Interviewer: What is the target?

Designer: It is a YdhG-like domain-containing protein from Geodermatophilaceae, possibly just one domain of it.

Interviewer: And the site?

Designer: It combines target loop residues, including D75, P77, L78 and D100, with a helical stretch carrying G102, A103, R109 and D110.

Interviewer: The binder is a nanobody, and both chains are numbered sequentially.

The target sequence is MSVVDDYLAGQEEAAHPIVRALDAAIRGVEPGFDVAVKYRMVMYTLDAKWRNWIIAVGTSTRGVQLRFLQGVLLDDPLGVLRAGSSHLMTWDFPFGAEIDPGAVAGYVRDALAKRDFSPKKSP

The starting nanobody is QVQLVESGGGLVQAGGSLRLSCAASGRTFSYLAMGWFRQAPGKEREIVGAISSKGDSTYYADSVRGRVTISRDYAQNTVYLQMNSLKPEDTAVYYCAAFYIAGRKISTRPSYYDYWGQGTQVTVSS

The two are predicted to dock like this:
Amino acid sequence: MSVVDDYLAGQEEAAHPIVRALDAAIRGVEPGFDVAVKYRMVMYTLDAKWRNWIIAVGTSTRGVQLRFLQGVLLDDPLGVLRAGSSHLMTWDFPFGAEIDPGAVAGYVRDALAKRDFSPKKSP
Amino acid sequence: QVQLVESGGGLVQAGGSLRLSCAASGRTFSYLAMGWFRQAPGKEREIVGAISSKGDSTYYADSVRGRVTISRDYAQNTVYLQMNSLKPEDTAVYYCAAFYIAGRKISTRPSYYDYWGQGTQVTVSS
């Protein structure tokens, strides 16, 4: 029934508890997120233009990745963000990782607060 | 995961003063917004005061405004609640609470706080 349930049907069982914990923390901060599967990830946005997604959750053979499109703007208090292309930053969760929901919520709140500080010249 | 430990509670006479301390574990203290809450017997938990992660924004409940000061010490990873002119109605268990946020944001809502201490009893006798 949920977007996450549909996504997980095609994913490793080891990813299920991590993805569910991340989704719960993300939705707990902002229940109004629009959520859809795009590019094999669960994507979260606050507008109808998916090019401006805020958060994405994807899987790999080694774990679950929590991605922030404007990740370079985040304070990263735990030092967990890994650089990707452009402004994107990734928080990696190996299979079996325990999730601190408060820490995830903090990163989500930071991403929401900073979504309006995008560069003046949009691509 | 953040752990919070309160201290400094006790018995004090009305009109007296008390300073509560809240020690936070770990290296992320400067990213935590902090709040003090209290709960008297038979009452709901209520905000006493809050302070932003940078320490530049504070809030005090009307019931304590002018009588309390919240401050933080980044070298000691500690938040303080200085309470003066104490009244019997200040009798409660006082809880330190925290959540991660950048900048000036604070919250008066207990549901925003992800980390809580065990509480410290303050008893004000007449």
């Amino acid at each position: 029934m949920s977007v996450v349930d549909d996504y997980l049907a095609g994913q490793e069982e080891a990813a299920h508890p991590i993805v569910r914990a991340l989704d719960a923390a993300i939705r707990g901060v902002e229940p109004g997120f629009d959520v859809a599967v795009k590019y094999r990830m669960v994507m979260y946005t606050l507008d109808a233009k998916w090019r401006n997604w805020i958060i994405a959750v994807g899987t790999s053979t080694r774990g679950v990745q929590l991605r922030f499109l404007q990740g370079v703007l985040l304070d990263d208090p735990l030092g967990v963000l890994r650089a990707g292309s452009s402004h994107l930053m990734t928080w990696d969760f190996p299979f079996g990782a325990e999730i601190d929901p408060g820490a995830v919520a903090g990163y989500v709140r930071d991403a929401l607060a900073k979504r309006d500080f995008s560069p003046k010249k949009s691509p | 995961q953040v752990q919070l430990v309160e201290s400094g509670g006790g018995l004090v006479q009305a009109g007296g003063s008390l300073r509560l301390s809240c020690a936070a574990s770990g290296r992320t203290f400067s990213y935590l917004a902090m709040g003090w809450f209290r709960q008297a017997p038979g009452k709901e938990r209520e905000i006493v005061g809050a302070i932003s992660s940078k320490g530049d924004s504070t809030y005090y409940a009307d019931s304590v405004r002018g009588r309390v000061t919240i401050s933080r010490d980044y070298a000691q990873n500690t938040v303080y609640l200085q309470m003066n002119s104490l009244k019997p109605e200040d009798t409660a268990v006082y809880y330190c609470a925290a959540f991660y946020i950048a900048g000036r944001k604070i919250s008066t809502r207990p549901s925003y706080y992800d980390y809580w201490g065990q509480g410290t009893q303050v008893t004000v006798s007449s």

How do they meet?

Designer: In the nanobody's CDR1, T28 and Y31 lie against target P77, and Y31 also reaches target D75. In CDR3, Y100 covers target P77, G102 and A103, while Y115 hydrogen-bonds to target D100 and the A103 backbone. Nanobody D114 forms a salt bridge with target R109. All structures and outcomes here come from computation, not experiment.

Interviewer: Each mutant changes the nanobody and is compared with the parent sequence, the best so far. What does Y31H+Y100F+Y112E do?

Designer: Predicted binding is weaker. H31 gains a hydrogen bond to the target's P77 backbone but loses D75. F100 trades target P77 for L78, and its backbone no longer hydrogen-bonds to R109. E112, like the tyrosine, only grazes target R109. The losses may outweigh the gains, but no single change can be blamed.

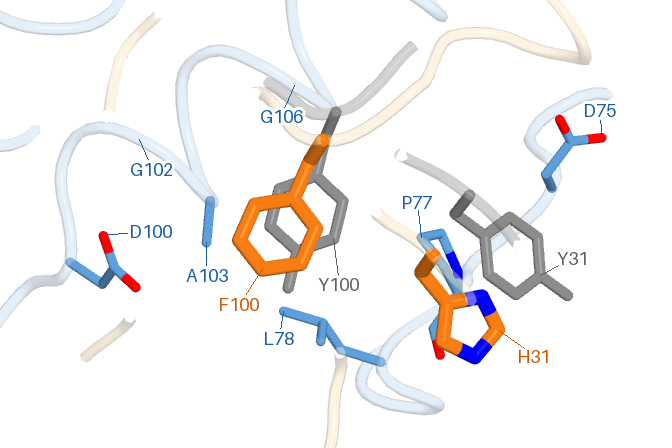
Y100F and Y31H near target D75, P77, L78 and A103, with old side chains gray, new ones orange and target residues blue. These views use one predicted model apiece and draw its polar contacts as dashes; some don't hold up in repeat predictions, and the text doesn't count them.

Interviewer: What about T28A+Y31L+Y112H?

Designer: It is predicted to bind far more weakly, with no reliable placement on the target. Both CDR1 residues on target P77 shrink, and aromatic rings stack well on proline, so losing Y31 is a plausible cause.

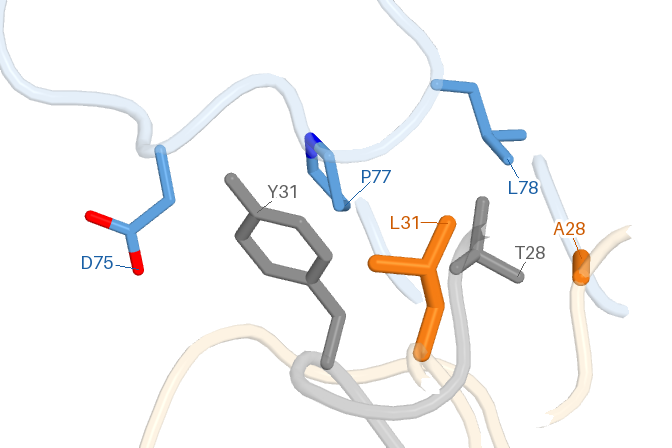
Y31L and T28A beside target D75, P77 and L78.

Interviewer: And F99Y+Y100H+D114N, all in CDR3?

Designer: That is predicted to destabilize the complex greatly, leaving its arrangement uncertain. All three original residues contact target R109. Asparagine cannot keep the salt bridge, and histidine offers less nonpolar surface than Y100, though their effects can't be separated.

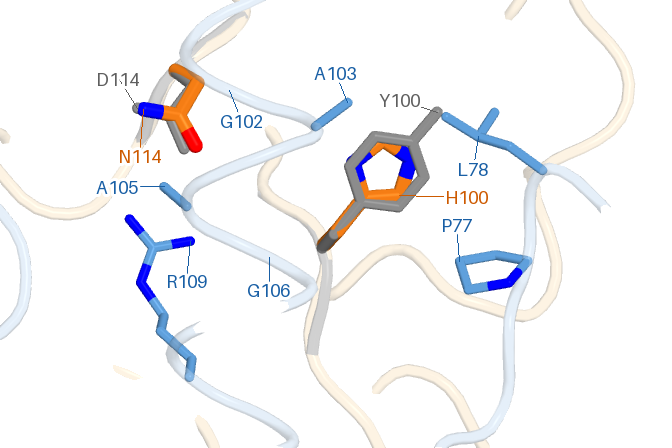
Y100H and D114N overlaid on the parent's pose, near target P77, G102 and R109.

Interviewer: How does Y100D+Y112H+D114S fare?

Designer: It is computed to be highly unfavorable, and no clear binding mode emerges. Aspartate would bring a charge to the target's nonpolar P77 and A103, while serine gives up the charge pairing with target R109. Either could be costly.

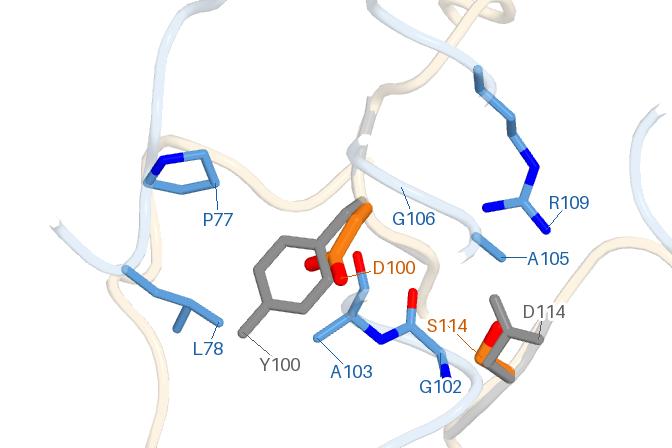
Y100D and D114S overlaid on the parent's pose, near target P77, A103 and R109.

Interviewer: What happens with Y115R alone?

Designer: Predicted binding is much weaker, with no trustworthy structure. Arginine might seem a good partner for target D100, but Y115 also rests against target G102 and hydrogen-bonds to the A103 backbone. A flexible, charged chain probably can't reproduce that fit.

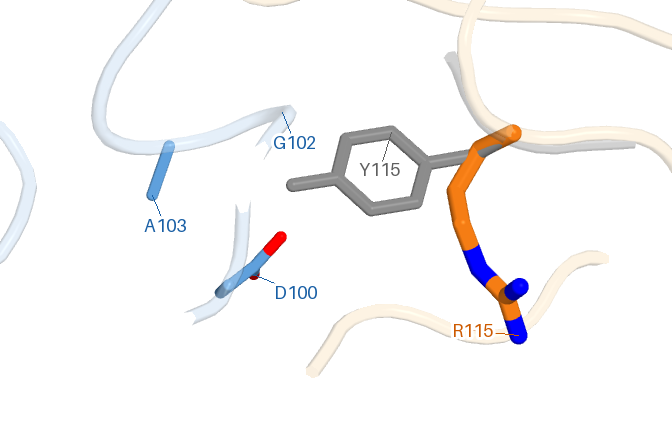
Y115R overlaid on the parent's pose, by target D100, G102 and A103.

Interviewer: And Y112E by itself?

Designer: This mutant is predicted to bind more tightly, and it becomes the parent sequence. Before and after, this CDR3 position only brushes target R109. A negative charge near that arginine may help, although no new salt bridge appears. It also suggests that the earlier mutant containing Y112E suffered from Y31H, Y100F or both.

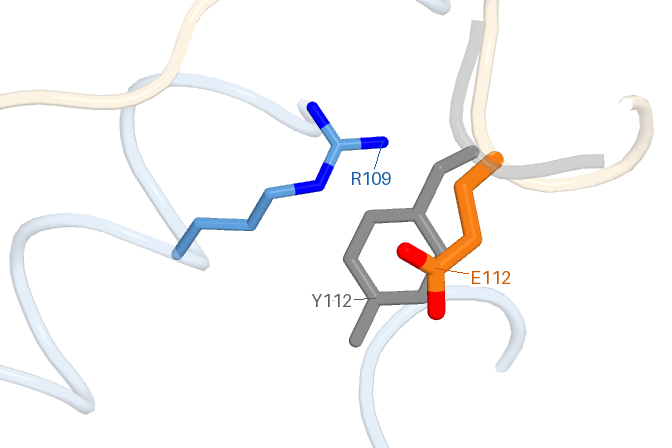
Y112E near target R109.

Interviewer: What does Y100Q+I101L+Y115K do?

Designer: It is computed to be very unfavorable, with no settled position on the target. Flexible polar chains replace the rings that cover target P77, A103 and G102. Nanobody I101 has only marginal contact with target R109, so I suspect the tyrosines more.

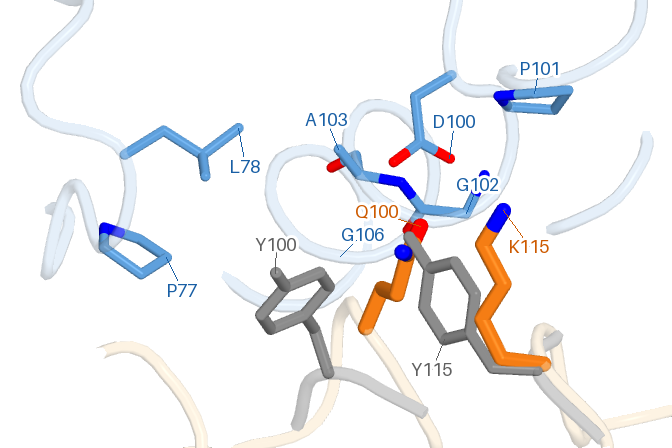
Y100Q and Y115K overlaid on the parent's pose, near target P77, D100 and A103.

Interviewer: Y115H keeps a ring. What is the result?

Designer: Predicted binding is far weaker, and the docking is uncertain. Histidine can hydrogen-bond, but it is shorter than tyrosine and probably cannot reach both target D100 and the A103 backbone.

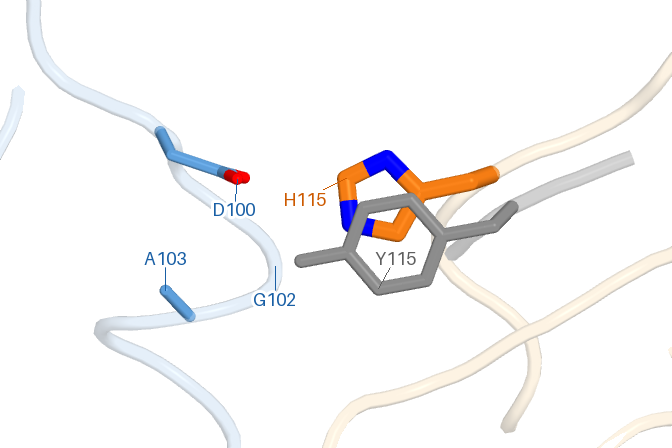
Y115H beside target D100, G102 and A103.

Interviewer: And Y31F+Y100L+Y115N?

Designer: The combination is predicted to destabilize the complex severely, and no dependable arrangement is found. F31 drops the hydroxyl from the ring beside target D75, and the two CDR3 positions lose their rings. Given the single changes at nanobody 115, Y115N might suffice to explain it.

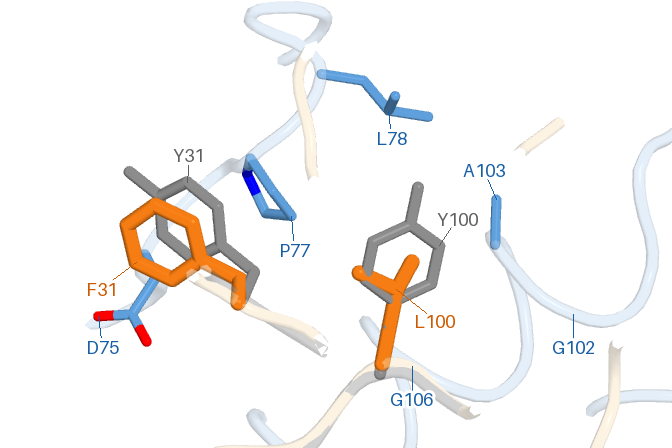
Y31F and Y100L overlaid on the parent's pose, near target D75, P77 and A103.

Interviewer: What about Y31L+Y100V+D114S?

Designer: It is predicted to bind much more weakly, without a convincing placement. Leucine and valine are nonpolar but lack the broad faces the tyrosines present to target P77. Serine also removes the acid near target R109, so the cause is unresolved.

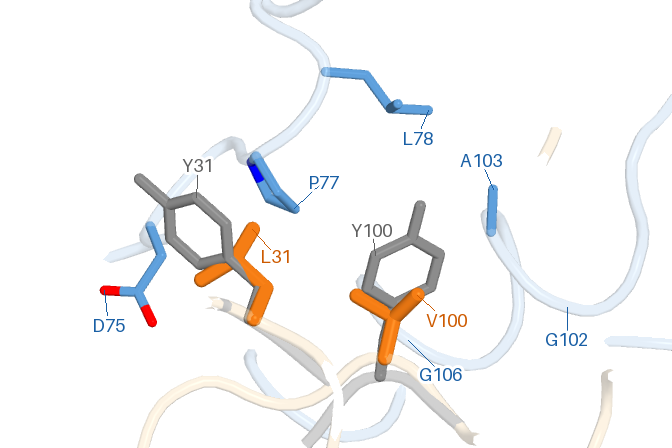
Y100V and Y31L overlaid on the parent's pose, near target D75, P77 and A103.

Interviewer: What comes of S53A+I101E+K105G?

Designer: Predicted binding is much stronger, and all three changes join Y112E in the parent sequence. Nanobody 53, in CDR2, and 105, in CDR3, have no lasting target contact before or after, and 101 loses its faint touch on target R109. The gains are elsewhere: nanobody T28 reaches target L78, Y100 lies against target G102, and nanobody A102 meets target D110. Meanwhile, D114 loses its salt bridge to target R109.

Adding an acid and removing a lysine may suit that arginine's surroundings, or glycine may let CDR3 settle differently. Both are inferences, and no one change can take the credit.

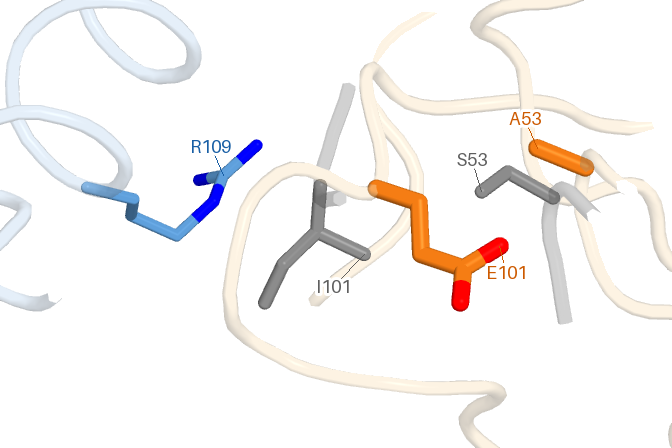
I101E and S53A, with target R109.

Interviewer: What does D114G do in this parent sequence?

Designer: It is computed to be strongly unfavorable, leaving the complex poorly defined. Even without its salt bridge, D114 sits against target G102. Glycine removes that side chain and may loosen the backbone next to nanobody Y115.

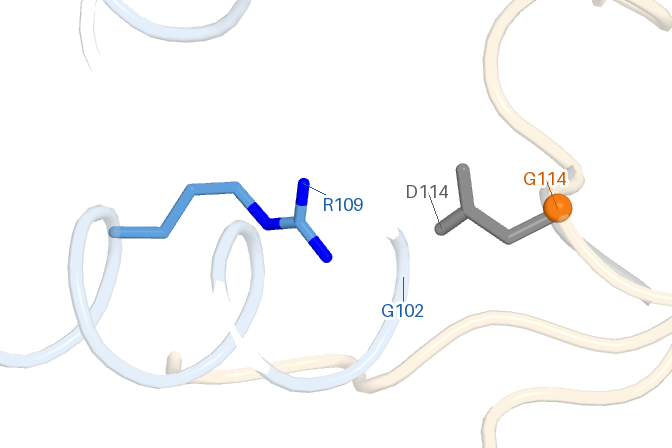
D114G overlaid on the parent's pose, near target G102 and R109.

Interviewer: And T28L, in CDR1?

Designer: Predicted binding is much weaker. Yet leucine touches target P77 and L78 just as threonine does, and the salt bridge from nanobody D114 to target R109 returns. The contacts don't explain this result.

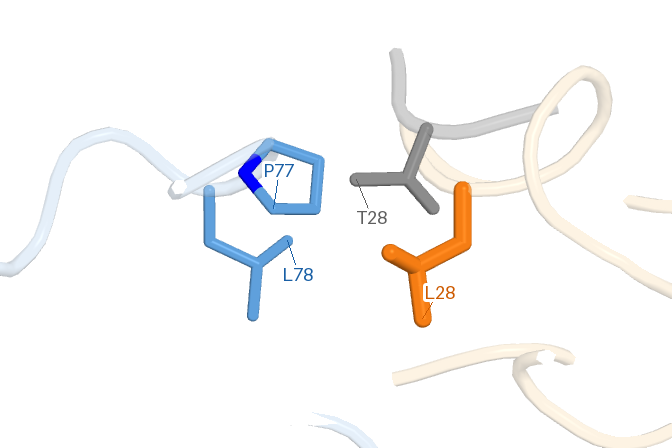
T28L beside target P77 and L78.

Interviewer: How about Y31E+Y100T+A102S?

Designer: That is predicted to destabilize the complex greatly, and its geometry becomes unclear. Both rings on target P77 disappear, and glutamate could repel target D75. Serine also alters the nanobody's contact with target D110, but its share is unknown.

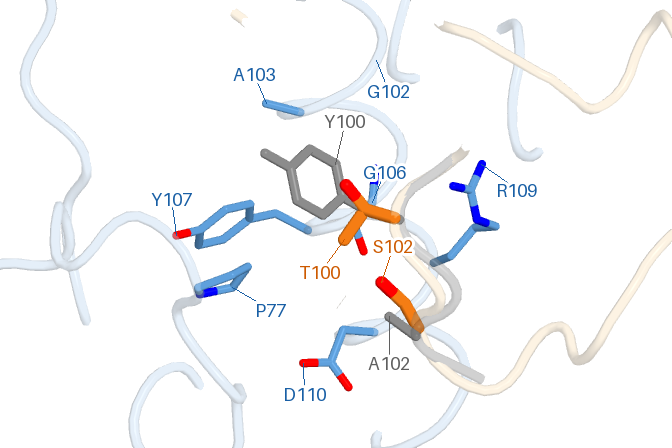
Y100T and A102S overlaid on the parent's pose, near target P77, R109 and D110.

Interviewer: Y115T keeps a hydroxyl. How does it fare?

Designer: It is predicted to bind far more weakly, with no reliable docking. Threonine holds its hydroxyl close to the backbone, probably too far from target D100 and A103. Together with arginine and histidine, this suggests the site needs tyrosine's shape and reach.

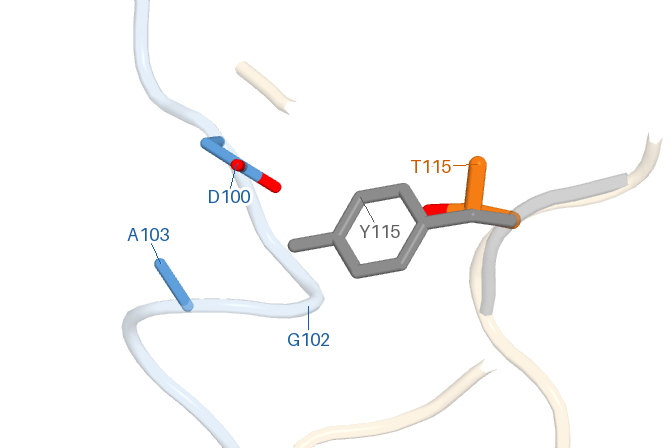
Y115T overlaid on the parent's pose, by target D100, G102 and A103.

Interviewer: What about Y31V alone?

Designer: The change is computed to be very unfavorable, and the nanobody finds no definite position. Short, branched valine probably cannot span target D75 and P77 as tyrosine does. This isolates nanobody Y31 as important in the predictions.

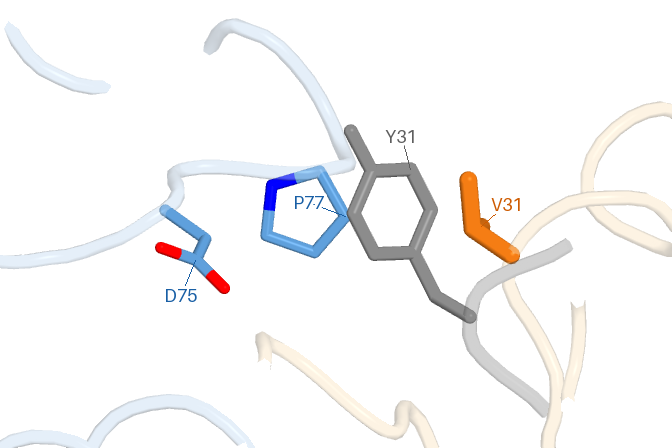
Y31V beside target D75 and P77.

Interviewer: And T28M+D114N+Y115M?

Designer: Predicted binding is far weaker, with no credible arrangement. Methionine cannot make tyrosine's hydrogen bonds to target D100 and A103, and the other changes disturb residues lying against target P77, L78 and G102. All three positions are sensitive to single changes, so each may contribute.

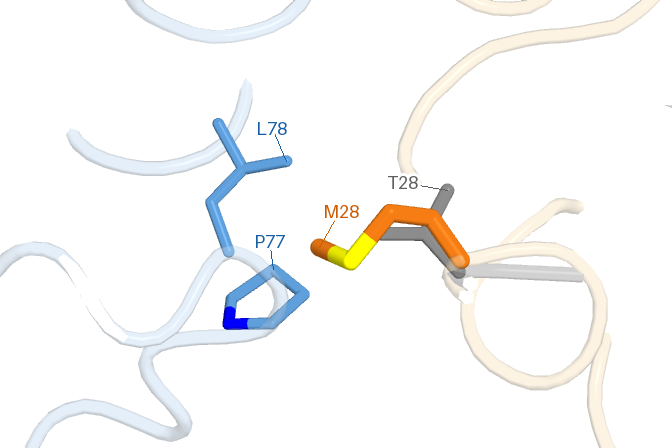
T28M overlaid on the parent's pose, by target P77 and L78.

Interviewer: Which design is best overall?

Designer: It is the one carrying S53A+I101E+K105G+Y112E. Its modelled interface is confident, and its predicted binding is much stronger than the starting nanobody's.

Its sequence is QVQLVESGGGLVQAGGSLRLSCAASGRTFSYLAMGWFRQAPGKEREIVGAISAKGDSTYYADSVRGRVTISRDYAQNTVYLQMNSLKPEDTAVYYCAAFYEAGRGISTRPSEYDYWGQGTQVTVSS

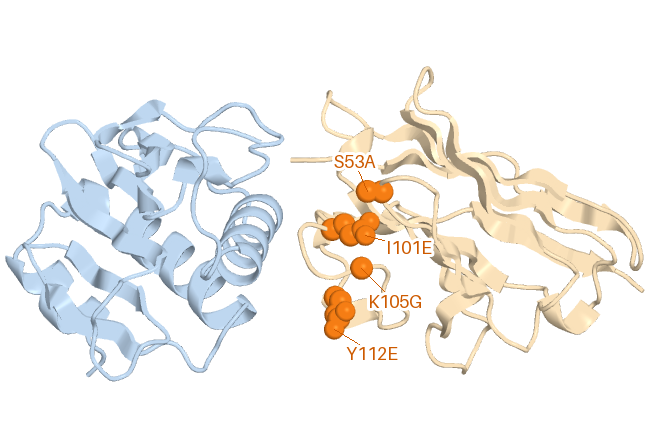
The whole final complex, with the target pale blue, the nanobody pale orange and side chains that differ from the start as orange spheres.

Interviewer: What does this target want from a binder?

Designer: The predictions favor three nanobody tyrosines: Y31 across target D75 and P77, Y100 over target P77, G102 and A103, and Y115 hydrogen-bonding to target D100 and the A103 backbone. Single changes support Y31 and Y115, whereas Y100 is only ever changed in combination. They also favor threonine over leucine at nanobody 28, and aspartate over glycine at 114, although the best design lacks that aspartate's salt bridge.

The predicted gains come from the interface's fringe and beyond, with CDR3 becoming more negative near target R109. Even so, nanobody R104 lies close to that arginine, a meeting of like charges that remains untested. The predictions argue against shrinking the tyrosines or trading them for charged side chains, and favor keeping that core while varying the residues around it.